# Tuning a helical minibinder against GrpE

A phenylalanine juts from a helix of the nucleotide exchange factor GrpE, beside a stretch of leucines and valines edged by charged residues. A 68-residue minibinder is modelled against this surface. No experiment stands behind these structures or outcomes; all are predictions.

Target sequence: MIKRVSIVRHKLISRFNQGVRSQEWGFSTAKPYPVDVIAKALRALLDYLENNPNPSPEFIERLPRSVSAVNRKFLSVLGKRQLIPIELESQEPDFNLCRVVDREERTDVPDQTITKIVRRGFRWGEKIIRPKEVITAKPVV

Starting binder: QRRRRERRRERLRRYRENGERPTLEAIREMLEEAGEDAESGGLDALKQTLRDLVEVLERAVEIAAAEA

That phenylalanine is target Phe74. Each trial makes substitutions in the incumbent, the best binder so far, and they carry forward only if the variant replaces it.

## Trial 1

Problem: Binder loop residue Arg21 grazes the target's own Arg21, while Ala65 has no lasting contact. Is the Arg21Ile, Ala65Ile variant a stronger or weaker binder than the incumbent?

Solution: Weaker, by prediction. The binder shifts, with Ile21 only brushing target Ser14 and Arg15 and Ile65 finding no partner. Both probably add greasy surface without burying it.

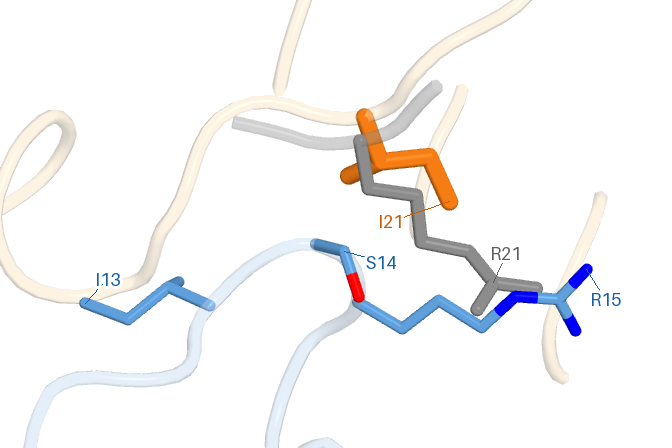
Arg21Ile near target Ile13, Ser14 and Arg15, with the old side chain gray, the new orange and target residues blue. The close-ups each come from a single predicted structure, whose polar contacts are dashed; the text follows the consensus of the predictions, so the two can differ.

## Trial 2

Problem: Ala38 rests on target Leu63 and Pro64, Lys47 on target Leu49, and Leu57 on target Ala39; Ala60 grazes target Val20. Are Ala38Phe, Lys47Arg, Leu57Ala and Ala60Glu together gain-of-affinity substitutions?

Solution: No, predicted affinity falls sharply. Phe38 adds target Ile60 and Arg47 turns to target Glu50, but the binder moves and Leu53 loses target Leu42. Enlarging one nonpolar side chain while shrinking another may spoil the fit.

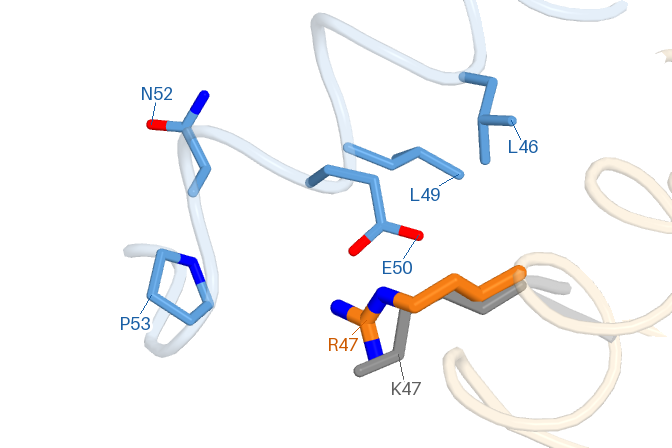
Lys47Arg near target Leu46, Leu49 and Glu50.

## Trial 3

Problem: Binder Arg21 and Glu67 both skim target Arg21, and Glu67 also skims target Ser22. Are Arg21Phe and Glu67Asp worth making?

Solution: Not for binding; little change is expected. In a shifted pose, Phe21 meets target Phe16, while Asp67 hydrogen-bonds to target Asn17 and forms a salt bridge with target Arg21. These added contacts bring no evident benefit.

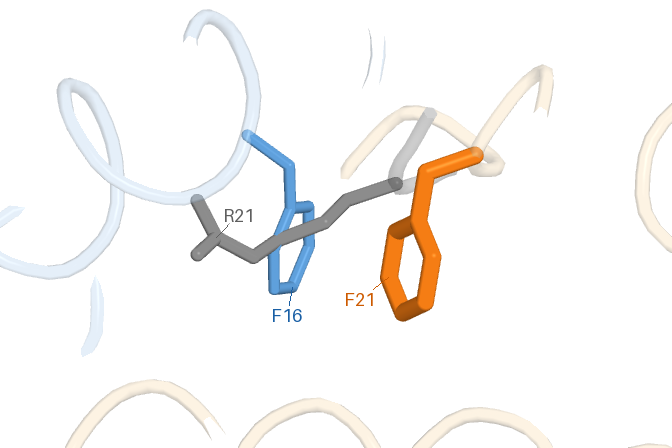
Arg21Phe beside target Phe16.

## Trial 4

Problem: On helix 3, Leu53 sits against target Leu42 and Glu58 pairs with target Arg43. Glu62 is free, and Ala64 grazes target Arg21 and Ser22. Do Leu53Ala, Glu58Tyr, Glu62Ala and Ala64Asp make a stronger or weaker binder?

Solution: Much weaker, in the model. Ala53 hardly reaches target Leu42, and Tyr58 lies against target Ala39 and Arg43 with no charge to offer. Losing both packing and a salt bridge plausibly explains the drop.

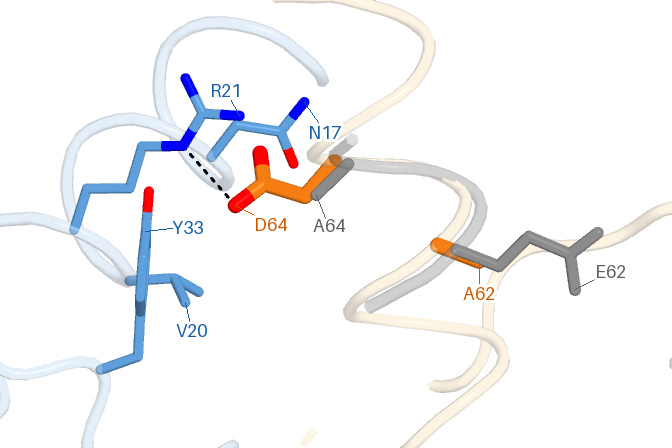
Ala64Asp and Glu62Ala with target Asn17, Val20, Arg21 and Tyr33.

## Trial 5

Problem: On helix 2, Leu24 contacts target Trp25 and Leu78, and Ala34 brushes target Val67. Do Leu24Trp and Ala34Leu raise affinity?

Solution: No, they reduce predicted affinity. Trp24 adds target Val35 and Phe74, and Leu34 settles on target Val67, but binder Leu46 loses target Leu49 and Leu63. Extra bulk in one place may lift the binder away elsewhere.

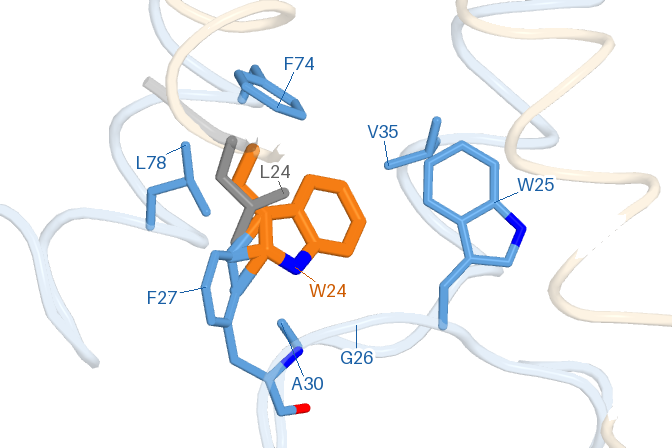
Leu24Trp among target Trp25, Val35, Phe74 and Leu78.

## Trial 6

Problem: Leu31 lies against target Asn71 and Phe74, Ala34 and Gly35 skim target Val67, and Glu58 pairs with target Arg43. Are Leu31Phe, Ala34Phe, Gly35Leu and Glu58Tyr worth making?

Solution: Probably not; binding is predicted to fall steeply. The variant cannot be placed reliably, so its contacts are unknown. Three larger side chains may crowd helix 2, and the charge at 58 is gone.

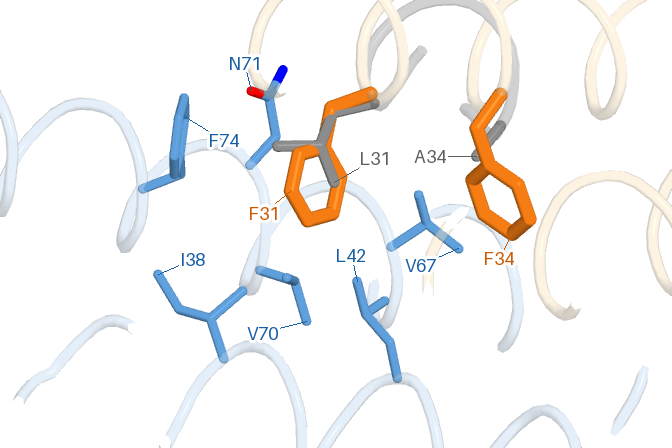
Leu31Phe and Ala34Phe superposed near target Val67, Asn71 and Phe74.

## Trial 7

Problem: Binder Leu46 nestles against target Leu49 and Leu63, and binder Leu50 against target Leu45 and Leu46. Is the Leu46His, Leu50Arg variant stronger or weaker?

Solution: Far weaker, by prediction, and no dependable binding arrangement emerges. The likely reason is that burying polar or charged groups among leucines strips away their water without supplying replacement hydrogen bonds.

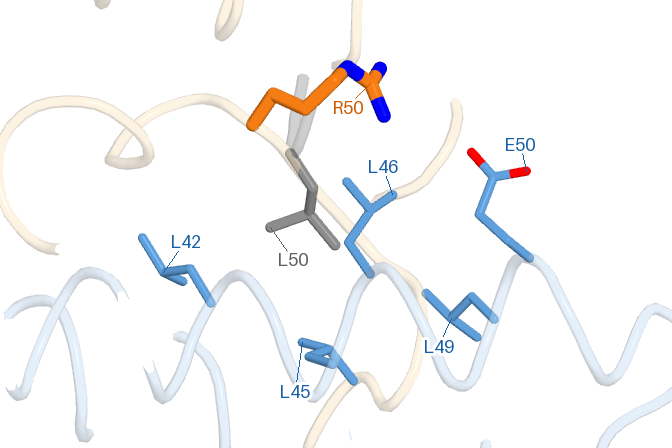
Leu50Arg superposed near target Leu42, Leu45 and Leu46.

## Trial 8

Problem: Binder Arg21 grazes target Arg21, Gly35 skims target Val67, Asp37 is free, and Leu57 rests on target Ala39. Do Arg21Pro, Gly35Tyr, Asp37Glu and Leu57Ile bring a gain in affinity?

Solution: No, computed affinity drops greatly. Tyr35 reaches target Pro64 and Ser68, and Ile57 adds target Val35, but the binder shifts and Glu39 loses target Pro64. A tyrosine in place of glycine may act as a wedge.

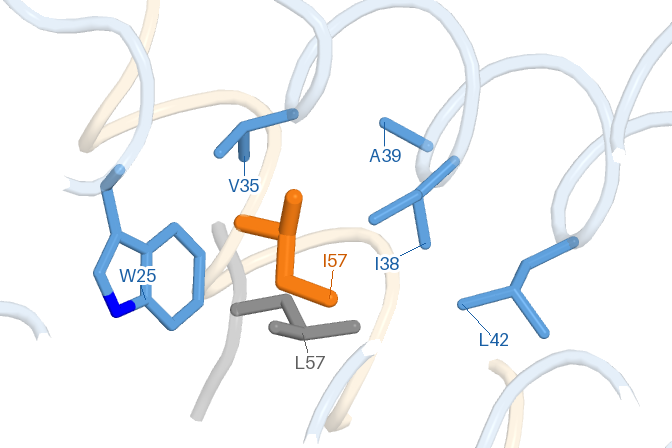
Leu57Ile near target Val35, Ala39 and Leu42.

## Trial 9

Problem: Ile27 contacts target Trp25 and Phe74, Arg28 target Leu75, and Ala38 target Leu63 and Pro64; Glu58 pairs with target Arg43. Are Ile27Leu, Arg28Lys, Ala38Leu and Glu58Asp worthwhile?

Solution: Probably not; a large loss of binding is predicted. The complex is too uncertain to read contacts from. Leu38 may be too big, or Asp58 too short for its salt bridge, but neither is tested alone.

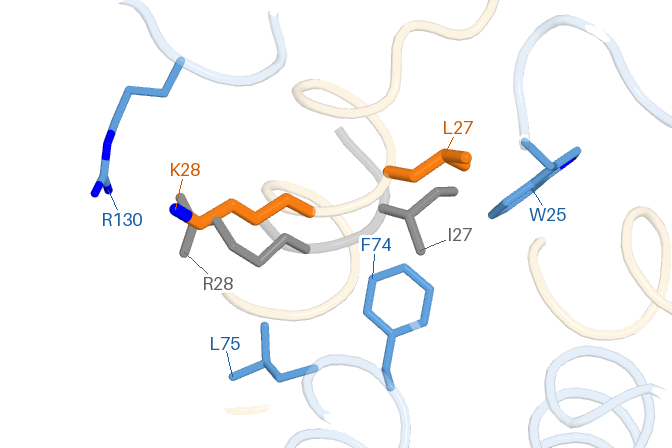
Arg28Lys and Ile27Leu superposed near target Trp25, Phe74 and Leu75.

## Trial 10

Problem: Leu24 touches target Trp25 and Leu78, and Arg28 leans on target Leu75. Is the Leu24Phe, Arg28Gln variant stronger or weaker?

Solution: Stronger, by prediction, and it becomes the incumbent. In a shifted pose, Phe24 keeps both partners and adds target Leu83 and Phe122, Gln28 meets target Phe74 and Phe122, and Leu31 gains target Leu42. The ring may fill more nonpolar space, while neutral glutamine may better suit an arginine-rich neighbourhood. Their contributions are not separated.

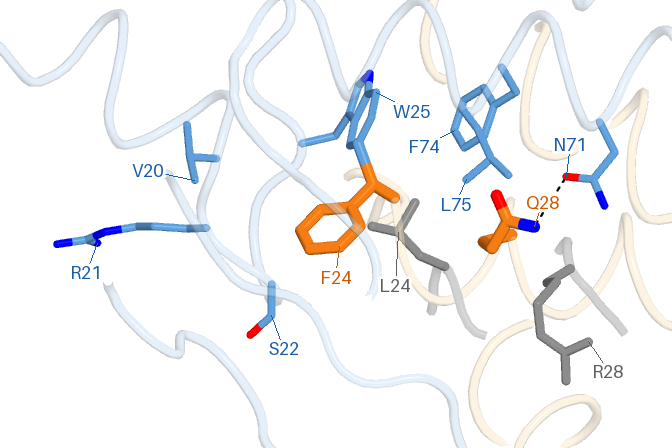
Leu24Phe and Arg28Gln with target Trp25, Asn71, Phe74 and Leu75.

## Trial 11

Problem: Arg3 is free, Pro22 grazes target Trp25, Glu29 pairs with target Arg119, and Val61 rests on target Val35 and Asp36. Do Arg3Glu, Pro22His, Glu29Arg and Val61Arg raise affinity?

Solution: No, modelled affinity is much lower. Arg61 gains a salt bridge to target Asp36, but position 29 loses its own, and Phe24 slips off target Leu83. Placing a positive charge near target Arg119 is a plausible cause.

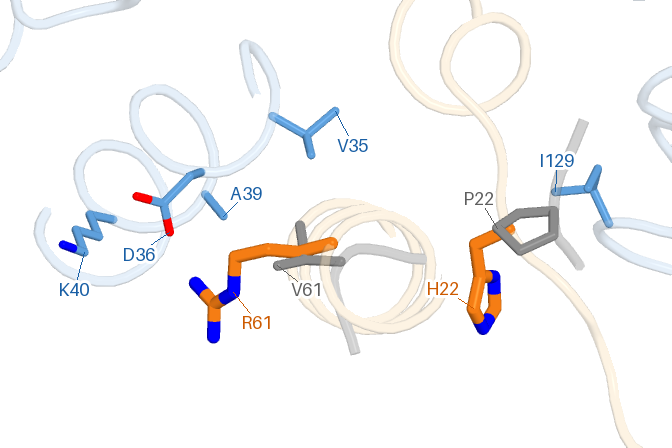
Val61Arg and Pro22His with target Val35, Asp36 and Ile129.

## Trial 12

Problem: Phe24 contacts target Trp25, Leu78, Leu83 and Phe122, and Val61 contacts target Val35 and Asp36. Are Phe24Leu and Val61Lys worth making?

Solution: Not for binding; the prediction is about level, and the incumbent stays. The pose rearranges, with Leu24 against target Val20, Phe74, Leu78 and Arg81, and Lys61 against target Trp25 and Phe27. New contacts may offset those lost, so a ring at 24 does not appear essential.

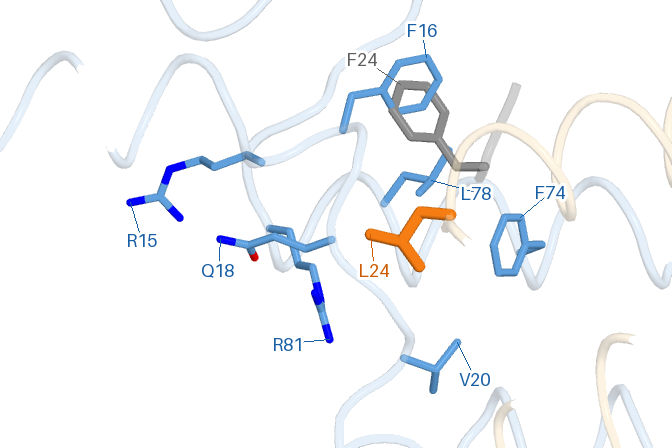
Phe24Leu among target Val20, Phe74, Leu78 and Arg81.

## Trial 13

Problem: Binder Leu46 touches target Leu49 and Leu63, while Arg51 lies across target Leu46 and pairs with target Glu50. Is the Leu46Tyr, Arg51Gln variant stronger or weaker?

Solution: Much weaker, as computed. Tyr46 keeps both partners and adds target Val67; Gln51 keeps its packing but loses the salt bridge. The cost may come from that lost pair, a bulky hydroxyl-bearing ring among leucines, or both.

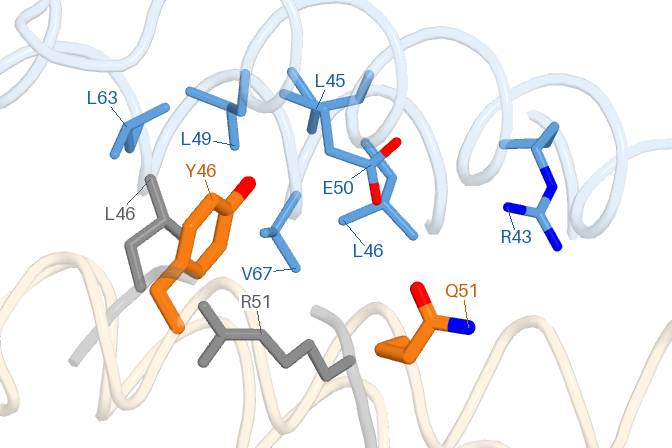
Leu46Tyr and Arg51Gln near target Leu49, Glu50, Leu63 and Val67.

## Trial 14

Problem: Glu29 and Glu32 pair with target Arg119 and Arg120 respectively, Gly35 skims target Val67, and Ala65 is free. Are Glu29Asp, Glu32Asp, Gly35Ala and Ala65Arg together gain-of-affinity substitutions?

Solution: Yes, predicted affinity improves, and all four carry forward. As the pose adjusts, Asp29 bridges target Arg119 and Arg130. Asp32 keeps target Arg120 and hydrogen-bonds to target Asn71. Arg65 pairs with target Asp36, despite the nearby positive charge of target Lys40. Shorter acids may lose less freedom on binding, and alanine may steady the helix, though no single substitution can take the credit.

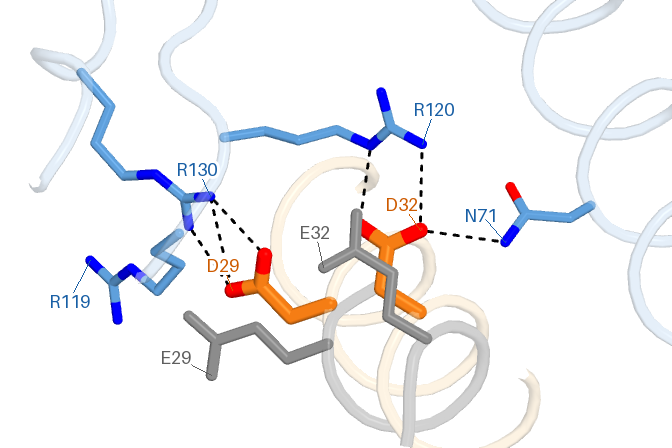
Glu29Asp and Glu32Asp with target Asn71, Arg119, Arg120 and Arg130.

## Trial 15

Problem: Glu25 contacts target Phe122 and Arg130, Glu39 target Pro64, and Val54 target Leu42, Arg43 and Leu46; Glu67 grazes target Ser22. Are Glu25Gln, Glu39Ile, Val54Leu and Glu67Val worthwhile?

Solution: Not for binding; no real change is expected, and none is kept. Gln25 meets target Leu83, Phe122 and Ile129, Ile39 stays on target Pro64, Leu54 adds target Ala39, and Val67 is free. Largely preserved packing probably explains the tolerance.

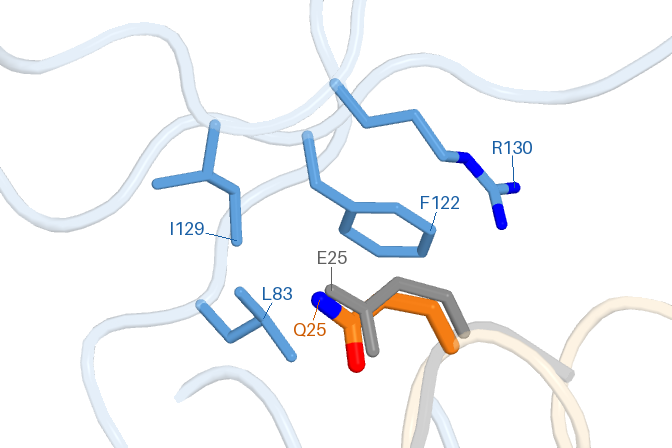
Glu25Gln near target Leu83, Phe122, Ile129 and Arg130.

## Trial 16

Problem: Leu12, Asp37 and Ala68 have no lasting target contact, and Glu67 only brushes target Ser22. Do Leu12Met, Asp37Ala, Glu67Ala and Ala68Gln make a stronger or weaker binder?

Solution: Stronger, by prediction, and this becomes the incumbent. Among the new residues only Ala67 reaches the target, grazing its Ser28. Elsewhere, Leu50 gains target Leu42, while Ala38 loses target Pro64 and Ala60 loses target Trp25. The contacts do not explain the gain.

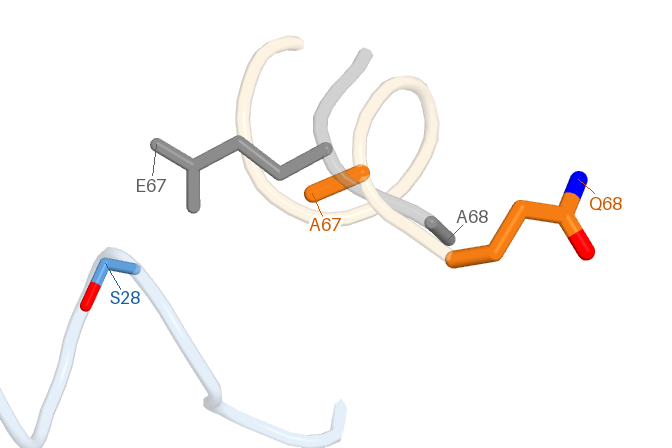
Ala68Gln and Glu67Ala near target Ser28.

## Trial 17

Problem: Phe24 sits among target Ser22, Phe27, Phe74, Leu78 and Arg81, and Leu31 against target Leu42 and Phe74. Asp32 engages target Asn71 and Arg120, and Arg51 target Leu46 and Glu50. Do Phe24Leu, Leu31Val, Asp32Glu and Arg51Leu raise affinity?

Solution: No, they lower predicted affinity. Leu24 retains only target Phe27 and Leu78, and Val31 touches target Val70, Asn71 and Phe74 but misses target Leu42. Glu32 keeps the salt bridge without the hydrogen bond, and Leu51 cannot pair with target Glu50. These losses probably add up.

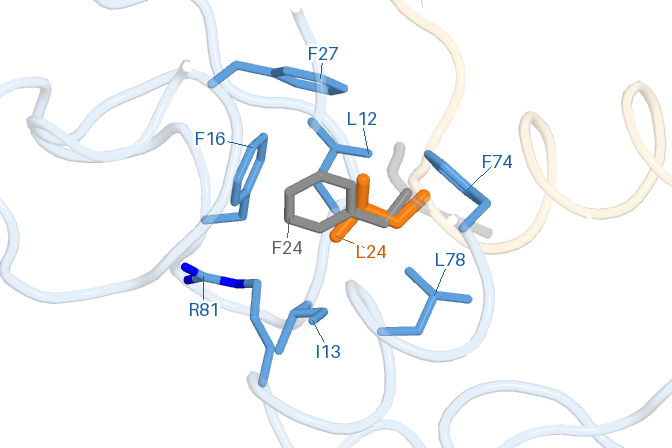
Phe24Leu with target Phe27, Phe74, Leu78 and Arg81.

## The overall best design

The trial 16 variant is predicted to bind far better than the start. It carries Leu12Met, Leu24Phe, Arg28Gln, Glu29Asp, Glu32Asp, Gly35Ala, Asp37Ala, Ala65Arg, Glu67Ala and Ala68Gln.

Final binder: QRRRRERRRERMRRYRENGERPTFEAIQDMLDEAAEAAESGGLDALKQTLRDLVEVLERAVEIARAAQ

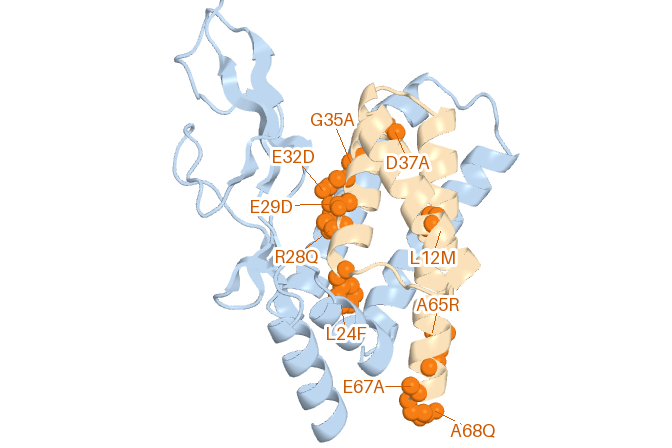
The final complex, with the target pale blue, the binder pale orange and side chains that differ from the start as orange spheres.

## What this target wants

The predictions favor an aliphatic centre, with binder Leu46, Leu50, Leu53, Val54 and Leu57 along the target helix bearing Ala39, Leu42, Leu46 and Leu49. Beside it, binder Phe24, Ile27, Gln28 and Leu31 gather around target Phe74. Leucine can serve at 54, and at 24 in some combinations.

Around the rim they favor complementary charges: aspartates at 29 and 32 for target Arg119, Arg120 and Arg130, Arg51 for target Glu50, Glu58 for target Arg43, and Arg65 for target Asp36.

They disfavor polar groups at binder positions 46 and 50, alanine at 53 or 57, bulk at 34, 35 and 38, and removing the paired charges at 29, 51 or 58. Because every trial combines substitutions, each of these preferences remains an inference.